How does an antibody grip a surface where opposite charges sit side by side? This site on the bacterial enamine deaminase RidA mixes glutamates, lysines and an arginine with small nonpolar residues, spread across helices and loops. A binder has to cover the nonpolar patches while offering new partners to the polar groups it takes out of water.

Target sequence: MPWEDQYGYAQAVQVGDTIYVSGQLSHDDKGNMVGPAKLDASGRIADHANMEVQMRQTYANAKKILARFGASLADVVEEVLYVTDMETAFAAAGPVRKEAYGSQKPKVASTILVTPRLALPTQLIEIKFVAKV

Starting antibody Fv: VH: DVQLQESGPSLVKPSQTLSLTCSVTGDSEFLLYWSWIRKFPGNRLEYMGYVFSDGSTYYNPSLKSRISITRDTSKNQYYLDLNSVTTEDTATYYCANLLNGYWGQGTLVTVSA VL: DIVLTQSPATLSVTPGNSVSLSCRASQSVGISLHWYQQKSHESPRLLIKYAKYRVSGIPSRFRGRGRGTRFRLSINSVETEDFGMYFCQQYNDNDSTFGGGTKLEIK

Backbone model:
């Protein structure tokens, strides 16, 4: 991702049998955000219409990162969802997470919380993952 | 880039089994719920059920033991079987991934002697 | 099971006028209520997700509102292309249900 070079950190680090995945967001392979939020005249998030789209892409990106370590979302044991709006995030999380983890009962310790803002102006969600292989 | 296509007979006799196939093409890697919906004459939609990628299913209670939804992941195909049909099963049948808003074009099945 | 009740069943309107369609849920669905349009001989087209959020490419004359058990779809200045069926749909966890639909027809 473009900010890796700018801020000097890795997308994931493996220590023993544990993979620590940096917070993931909805960027595509070129660093452009998939489903960027619309901004109002002040540059703040105007609505949360794209929460589900960003959430889905964020899980897809985590899957790609884990694959570099020979792992998959099935190896994830913990996730933290940082969101800008609880209502849209909670409505999407059930079906999206089941689809992402490939299970109707994902066995993942999960935390979701609201934050006023994430790193990018158009960003609605970021997810931190920990996997065990 | 995902396309869904229903196929199967357009005419089925009462008491027979209605069998339809949904063929999925395009980038469908993240599409794990495959649903069947039907539209009756008079424009009412009825959710029939789904199959999930792990083979688990949900069926509308109104269809009870008459319905079976199955999959063949190697062909990327999803199947509807509806047993013991009557003329009241005449409808346009759609396959869909409802979470992501993808629908096939629909296929009209008439149940008639 | 969640029952979605749409009213009116039929709504006649002259193009250029505005309309409002109602959907009521038998129990709360939060904001997990979506709106579809279906024209004759076409597949359903998703208009609005999560009560009020227009899908990309949907004209701004379509506006949704509501939460819980009461939802409305408004169409400002109806155009001739807008005639057809409108359905509300809940998709929350593992199941889905549809409302009975509202037919929007030319007066």
């Amino acid at each position: 991702m473009p900010w890796e070079d700018q801020y000097g950190y890795a997308q994931a680090v493996q220590v023993g049998d544990t993979i620590y995945v940096s917070g993931q967001l909805s960027h595509d392979d070129k660093g452009n955000m998939v489903g960027p939020a619309k901004l109002d005249a002040s540059g703040r998030i105007a609505d949360h219409a794209n929460m589900e789209v960003q959430m889905r892409q964020t899980y897809a990106n985590a899957k790609k990162i884990l694959a570099r370590f020979g792992a998959s979302l099935a190896d994830v044991v913990e996730e933290v969802l940082y969101v800008t709006d609880m209502e849209t995030a909670f409505a999407a999380a059930g079906p999206v997470r089941k689809e992402a983890y490939g299970s109707q009962k994902p066995k993942v310790a999960s935390t979701i919380l609201v934050t006023p803002r994430l790193a990018l102006p158009t960003q609605l969600i970021e997810i931190k993952f920990v996997a065990k292989v | 880039d995902v396309q869904l296509q229903e196929s199967g007979p357009s005419l089925v006799k009462p008491s027979q089994t209605l069998s339809l196939t949904c063929s999925v093409t395009g980038d469908s890697e993240f599409l794990l719920y495959w649903s069947w919906i039907r539209k009756f004459p008079g424009n009412r939609l009825e959710y029939m059920g789904y199959v999930f990628s792990d083979g688990s299913t949900y069926y509308n209670p109104s269809l009870k033991s008459r319905i079976s939804i199955t999959r063949d992941t190697s062909k990327n195909q999803y199947y509807l079987d509806l047993n013991s049909v009557t003329t009241e099963d005449t409808a346009t049948y759609y396959c869909a991934n409802l979470l992501n808003g993808y629908w096939g074009q629909g296929t009209l099945v008439t149940v008639s002697a | 099971d969640i029952v979605l009740t749409q009213s009116p069943a039929t709504l006649s309107v002259t193009p250029g006028n505005s309309v409002s369609l109602s959907c009521r849920a038998s129990q709360s669905v939060g904001i997990s209520l979506h709106w579809y349009q279906q024209k004759s001989h076409e597949s359903p087209r998703l208009l609005i997700k999560y009560a009020k959020y227009r899908v990309s490419g949907i004209p701004s004359r379509f506006r949704g509102r509501g939460r819980g058990t009461r939802f409305r779809l408004s169409i400002n200045s109806v155009e001739t292309e807008d005639f057809g069926m409108y359905f509300c749909q809940q998709y929350n966890d593992n199941d889905s249900t549809f409302g009975g639909g509202t037919k929007l027809e030319i007066k």

Every structure and binding outcome here is a computed prediction, not a measurement. Binder residues carry H: for the heavy chain or L: for the light chain, target residues have no prefix, and numbering runs sequentially along each chain. Each round makes its swaps on the running best, initially the starting design.

## Round 1

Does the H:Phe30→Asn/H:Leu32→Asn variant gain or lose predicted affinity compared with the starting design?

Prediction: It gains affinity and becomes the running best.

In CDR-H1, H:Phe30 rests against Ala60, whereas H:Asn30 hydrogen-bonds to Lys63, which loses its salt bridge to H:Glu29. H:Asn32 stays against Glu99 and now bonds to that residue's backbone. H:Asp54 also gains a bond to the Gln104 backbone. Small amides may suit this polar edge, but neither swap can be credited separately.

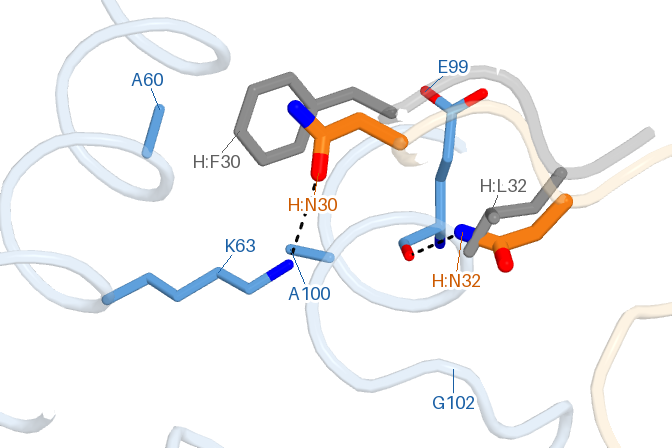
H:Phe30→Asn/H:Leu32→Asn near Ala60, Lys63 and Glu99, with old side chains in gray, new ones in orange and target residues in blue. The close-ups each come from a single predicted structure, whose polar contacts are dashed; the text goes by what most predictions agree on, which may be fewer bonds.

## Round 2

Does H:Tyr33→Phe/H:Leu99→Phe/L:Tyr50→Asn improve modelled binding?

Prediction: No, it binds far worse.

In the running best, H:Tyr33 lies against Lys98, and H:Leu99 against Arg56, Pro95 and Glu99. L:Tyr50 hydrogen-bonds to Glu52 and covers Ala91 and Ala92. The variant cannot be placed reliably, so its contacts are unknown. Losing the light-chain ring or crowding CDR-H3 could be responsible.

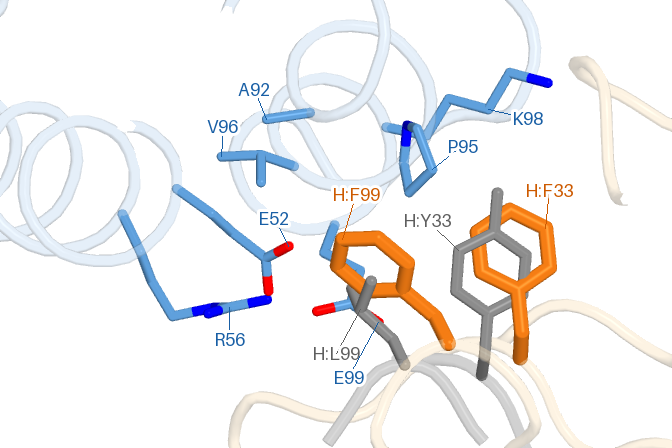
H:Leu99→Phe/H:Tyr33→Phe with Arg56, Pro95, Lys98 and Glu99.

## Round 3

Is H:Asp54→Leu/L:Tyr50→Ile/L:Asn94→Ala expected to bind worse than the running best?

Prediction: Yes, much worse.

Before the swaps, H:Asp54 touches Ser103 and bonds to the Gln104 backbone, while L:Asn94 only grazes Lys98. No trustworthy complex emerges afterward. Isoleucine cannot reproduce the bond from L:Tyr50 to Glu52, and a second large loss involving that tyrosine makes it a suspect.

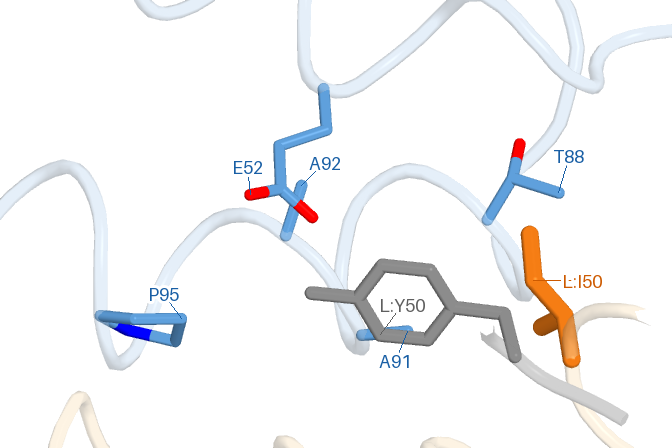
L:Tyr50→Ile beside Glu52, Ala91 and Ala92.

## Round 4

For predicted binding, is H:Asn30→Asp/H:Asn100→Gln an upgrade or a downgrade?

Prediction: Neither; it is a sideways move and is not kept.

H:Asp30 turns the hydrogen bond with Lys63 into a salt bridge. H:Gln100 settles against Arg56, which the shorter asparagine hardly reaches. The cost of pulling these groups out of water may offset what the contacts offer.

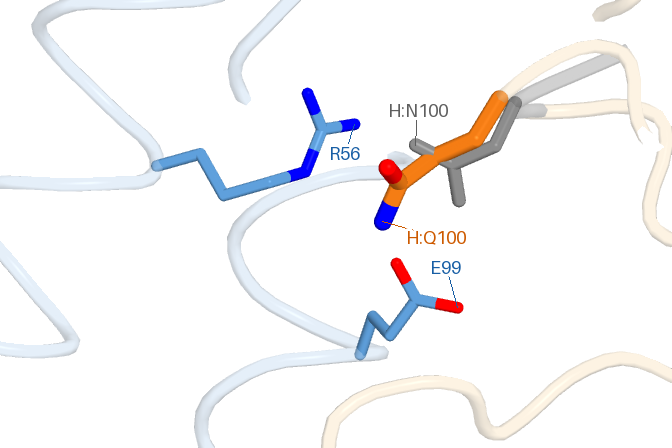
H:Asn100→Gln beside Arg56 and Glu99.

## Round 5

Does L:Tyr53→Glu raise or lower computed affinity?

Prediction: It lowers affinity sharply.

This CDR-L2 tyrosine lies across His48, Ala49 and Thr88. With glutamate, the binder's placement becomes uncertain. Because the swap comes alone, the loss belongs to this position, probably because a flexible, charged side chain cannot replace the ring's broad packing surface.

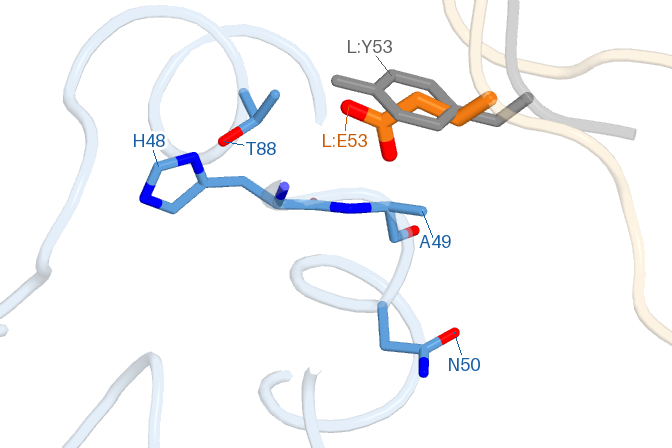
L:Tyr53→Glu with His48, Ala49 and Thr88.

## Round 6

Does H:Tyr33→Ser make for better predicted binding?

Prediction: Yes, binding goes up greatly, and this is the new running best.

The tyrosine leans on Lys98, whereas serine hydrogen-bonds to Glu99 through both its backbone and its hydroxyl. H:Asp54 trades its Gln104 bond for a backbone-to-backbone bond with Gly102 and a bond to Ser103. The H:Glu29 backbone engages Lys63, though H:Asn32 loses its packing against Glu99. The smaller residue seems to let both heavy-chain loops settle into a better fit.

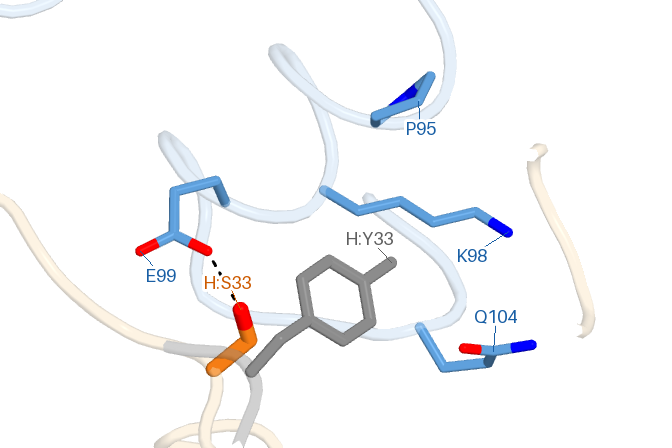
H:Tyr33→Ser near Lys98, Glu99 and Gln104.

## Round 7

Is H:Thr57→Ser modelled as a weaker binder than the running best?

Prediction: No, they are comparable, and threonine stays.

Neither residue at this CDR-H2 position keeps a lasting contact with the target, so removing a methyl group plausibly matters little. A bond from L:Asn94 to Lys98 disappears without evident cost.

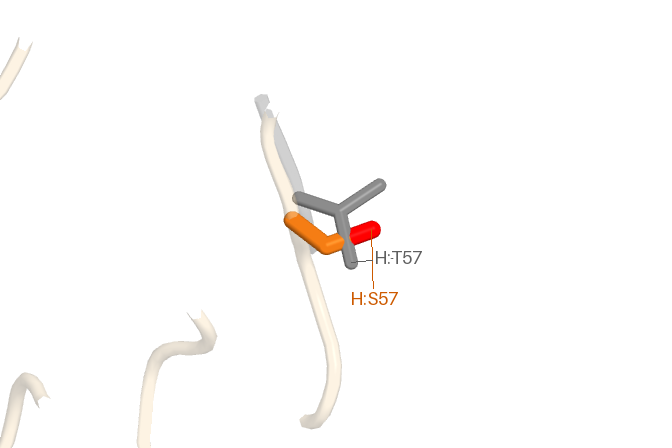
H:Thr57→Ser, with no target residue near enough to draw.

## Round 8

Is H:Asn30→Leu a step up or down in expected binding?

Prediction: Neither, so asparagine remains.

Leucine gives up the hydrogen bond to Lys63 and rests against Ala60, as the original phenylalanine does. The position apparently accepts a polar or a nonpolar partner about equally.

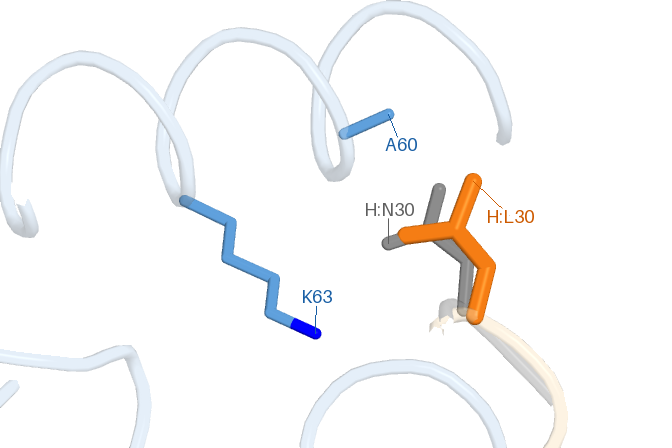
H:Asn30→Leu beside Ala60 and Lys63.

## Round 9

Does H:Asn32→Leu/H:Ser33→Tyr/L:Tyr91→Arg gain or lose predicted affinity?

Prediction: It loses a great deal.

Both heavy-chain positions revert to their starting residues. H:Leu32 lies against Glu99, and H:Tyr33 meets Lys98 and bonds to Gln104, as H:Ser56 now does too. However, the H:Ser33 bonds to Glu99 vanish, along with those from H:Asp54 to Gly102 and Ser103. L:Arg91 also gives up the tyrosine's contact with Pro95. Undoing round 6 likely contributes, though the swaps are not separated.

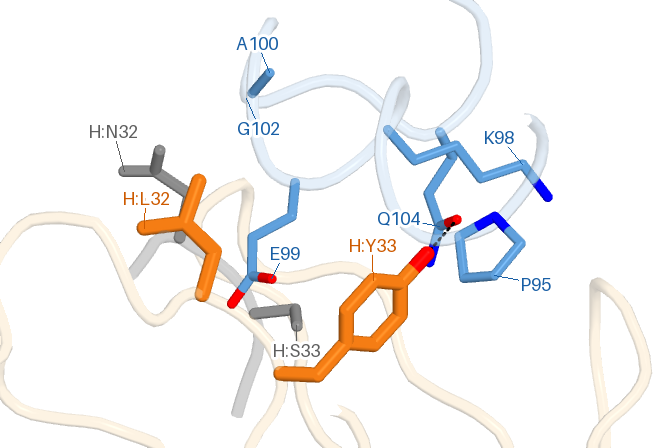
H:Asn32→Leu/H:Ser33→Tyr with Lys98, Glu99, Gly102 and Gln104.

## Round 10

Does H:Asn100→Tyr/L:Gly30→Pro/L:Asp93→Asn strengthen computed binding?

Prediction: Yes, binding goes up, and all three swaps carry forward.

H:Tyr100 lies against Arg56 in place of a hydrogen bond. L:Pro30, like the glycine, makes no persistent contact. L:Asn93 only brushes Lys98, losing a backbone bond, and H:Asn30 loses its bond to Lys63. An aromatic ring can pair well with arginine, and proline may stiffen CDR-L1, but the contacts do not reveal the source of the gain.

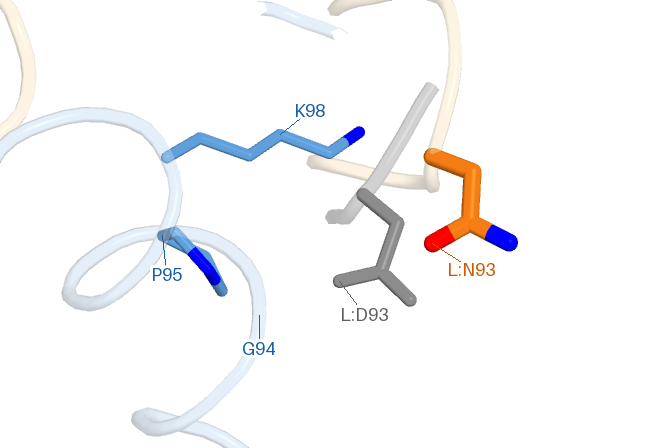
L:Asp93→Asn near Gly94, Pro95 and Lys98.

## Round 11

Is H:Asn32→Ser/H:Tyr50→Asp/L:Ser32→Arg predicted to bind worse than the running best?

Prediction: No, they are comparable, and the swaps are dropped.

H:Ser32 still bonds to Glu99 through its own backbone. H:Asp50 loses the tyrosine's hydrogen bond and packing with Gln104, but H:Tyr58 moves against that residue. L:Arg32 makes fuller contact with Ala91, and H:Leu31 meets Glu99. Gains and losses may cancel.

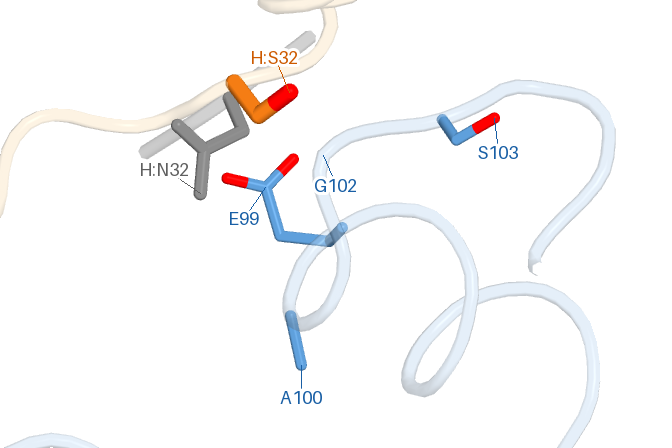
H:Asn32→Ser beside Glu99, Ala100 and Gly102.

## Round 12

For modelled binding, is H:Leu99→Glu/L:Tyr50→Met an upgrade or a downgrade?

Prediction: A large downgrade.

H:Leu99 nestles among Glu52, Arg56, Pro95, Val96 and Glu99. Glutamate there forms a salt bridge with Arg56 but brings its negative charge close to Glu52. L:Met50 touches Thr88 and Ala91 and lacks the tyrosine's bond to Glu52. Repulsion, lost packing and the missing bond could each contribute.

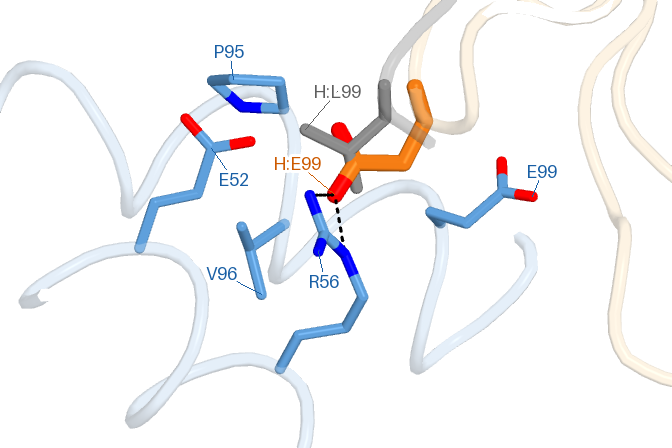
H:Leu99→Glu among Glu52, Arg56, Pro95, Val96 and Glu99.

## Round 13

Does H:Phe52→Tyr add to or subtract from expected affinity?

Prediction: Neither; affinity is conserved, and phenylalanine stays.

Both rings lie against Lys98 and the loop from Gly102 to Gln104. The added hydroxyl finds no bonding partner on the target, suggesting that the ring does the work.

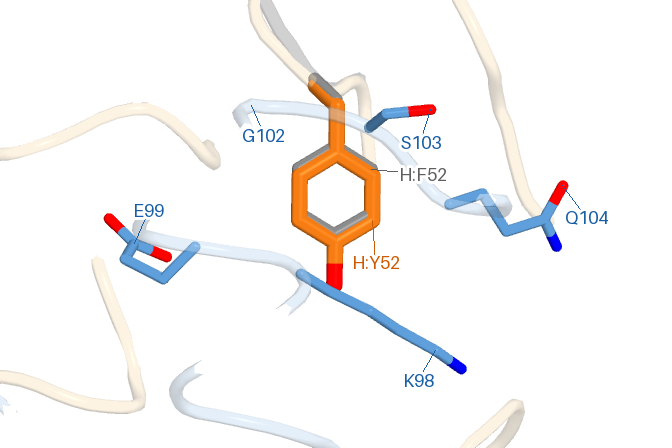
H:Phe52→Tyr with Lys98, Gly102, Ser103 and Gln104.

## Round 14

Does H:Thr57→His improve predicted binding?

Prediction: No, binding stays about the same, and the swap is not kept.

Threonine now skims Gln104, while histidine bonds to it through the binder's backbone. Together with round 7, this suggests that the side chain here has little influence.

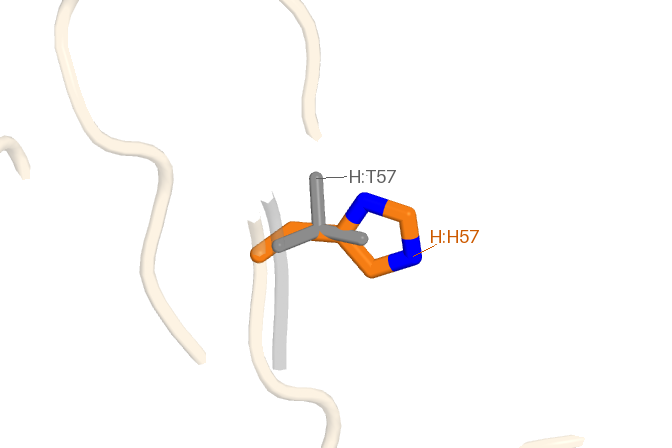
H:Thr57→His, shown without target residues because none is close enough.

## Round 15

Is H:Ser33→Asp/H:Phe52→Tyr/L:Lys49→Arg worse in computed binding than the running best?

Prediction: Yes, far worse.

H:Asp33 keeps the backbone bond to Glu99 but replaces a hydrogen-bond donor with a like charge. H:Tyr52 keeps the ring's contacts and is neutral alone in round 13. L:Arg49, like lysine, pairs with Glu52 while sitting near Arg56. Elsewhere, bonds to Lys63 and Gln104 and the contact of H:Leu99 with Glu52 are lost. Repulsion from Glu99 is the likeliest cause, although the bulkier arginine is not ruled out.

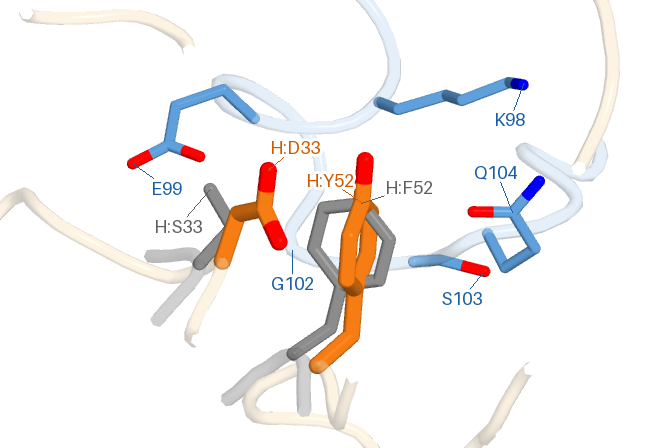
H:Phe52→Tyr/H:Ser33→Asp near Lys98, Glu99 and Gln104.

## Round 16

Is H:Tyr58→Glu an upgrade or a downgrade in predicted binding?

Prediction: Neither; the running best is unchanged.

Both side chains make only glancing contact with Gln104. H:Tyr50 loses its hydrogen bond to that residue, which suggests, as round 11 does, that the bond is dispensable.

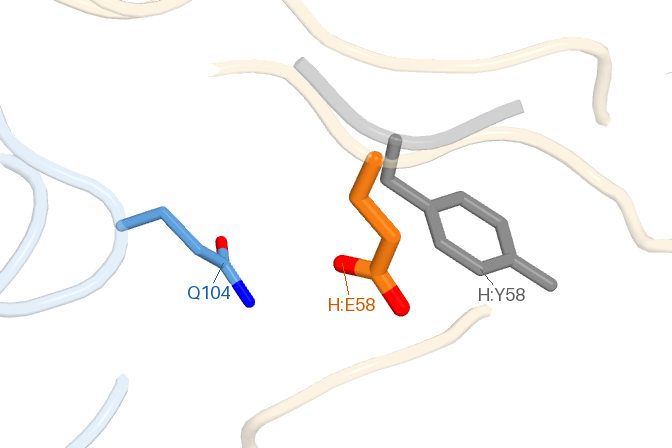
H:Tyr58→Glu beside Gln104.

## Round 17

Does H:Asn30→His/H:Asn32→Lys/H:Ser53→Asn gain or lose modelled affinity?

Prediction: Neither; affinity is conserved, and the swaps are set aside.

H:His30 and H:Asn53 remain on the fringe, like the residues they replace. H:Lys32 keeps its backbone bond to Glu99 and lies against Glu99 and Gly102, but approaches the positive Lys63. H:Glu29 exchanges its backbone bond to Lys63 for a salt bridge, perhaps offsetting that repulsion.

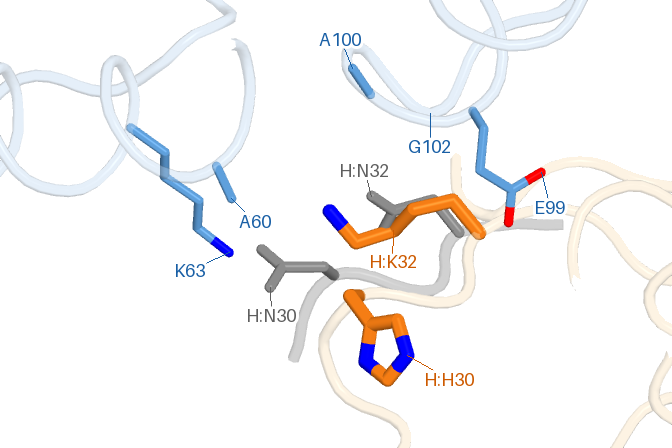
H:Asn32→Lys/H:Asn30→His with Lys63, Glu99 and Gly102.

## Which design comes out on top?

The round 10 design is the overall best and is predicted to bind far better than the start. It carries H:Phe30→Asn/H:Leu32→Asn/H:Tyr33→Ser/H:Asn100→Tyr/L:Gly30→Pro/L:Asp93→Asn, and its interface is modelled with confidence.

Final sequence: VH: DVQLQESGPSLVKPSQTLSLTCSVTGDSENLNSWSWIRKFPGNRLEYMGYVFSDGSTYYNPSLKSRISITRDTSKNQYYLDLNSVTTEDTATYYCANLLYGYWGQGTLVTVSA VL: DIVLTQSPATLSVTPGNSVSLSCRASQSVPISLHWYQQKSHESPRLLIKYAKYRVSGIPSRFRGRGRGTRFRLSINSVETEDFGMYFCQQYNNNDSTFGGGTKLEIK

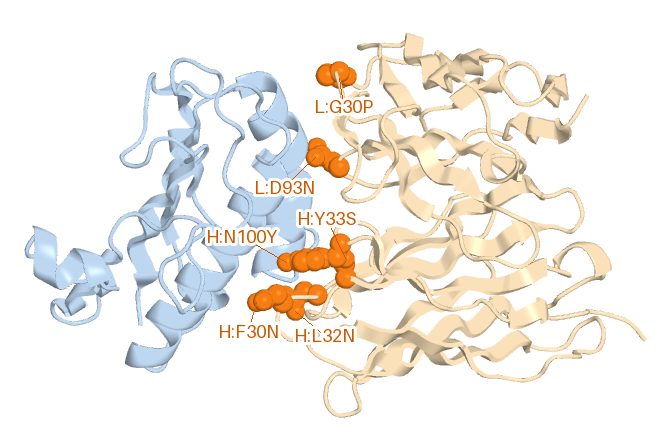
The whole final complex, with the target in pale blue, the binder in pale orange and side chains that differ from the start as orange spheres.

## What does this target want from a binder?

The predictions favor a small, neutral hydrogen-bond donor facing Glu99. H:Ser33 gives the clearest gain, and H:Asn32 and H:Asn97 bond to the same glutamate. Alongside, H:Asp54 bonds to Gly102 and Ser103, while H:Phe52, or equally a tyrosine, covers that loop.

Across the helices, they favor aromatic and nonpolar packing. The evidence is most direct for L:Tyr53 against Ala49 and Thr88. L:Tyr50 at Glu52, Ala91 and Ala92, H:Leu99 at Pro95 and Val96, and H:Tyr100 at Arg56 are supported only by combined swaps. Salt bridges from L:Lys49 to Glu52 and L:Arg67 to Glu87 persist, though neither is tested alone.

Heavy-chain positions 30, 57 and 58 tolerate variety, and an extra polar contact at the rim need not improve predicted binding. The predictions argue against a bulky ring or an acid in place of H:Ser33, an acid in place of L:Tyr53 or H:Leu99, and giving up L:Tyr50.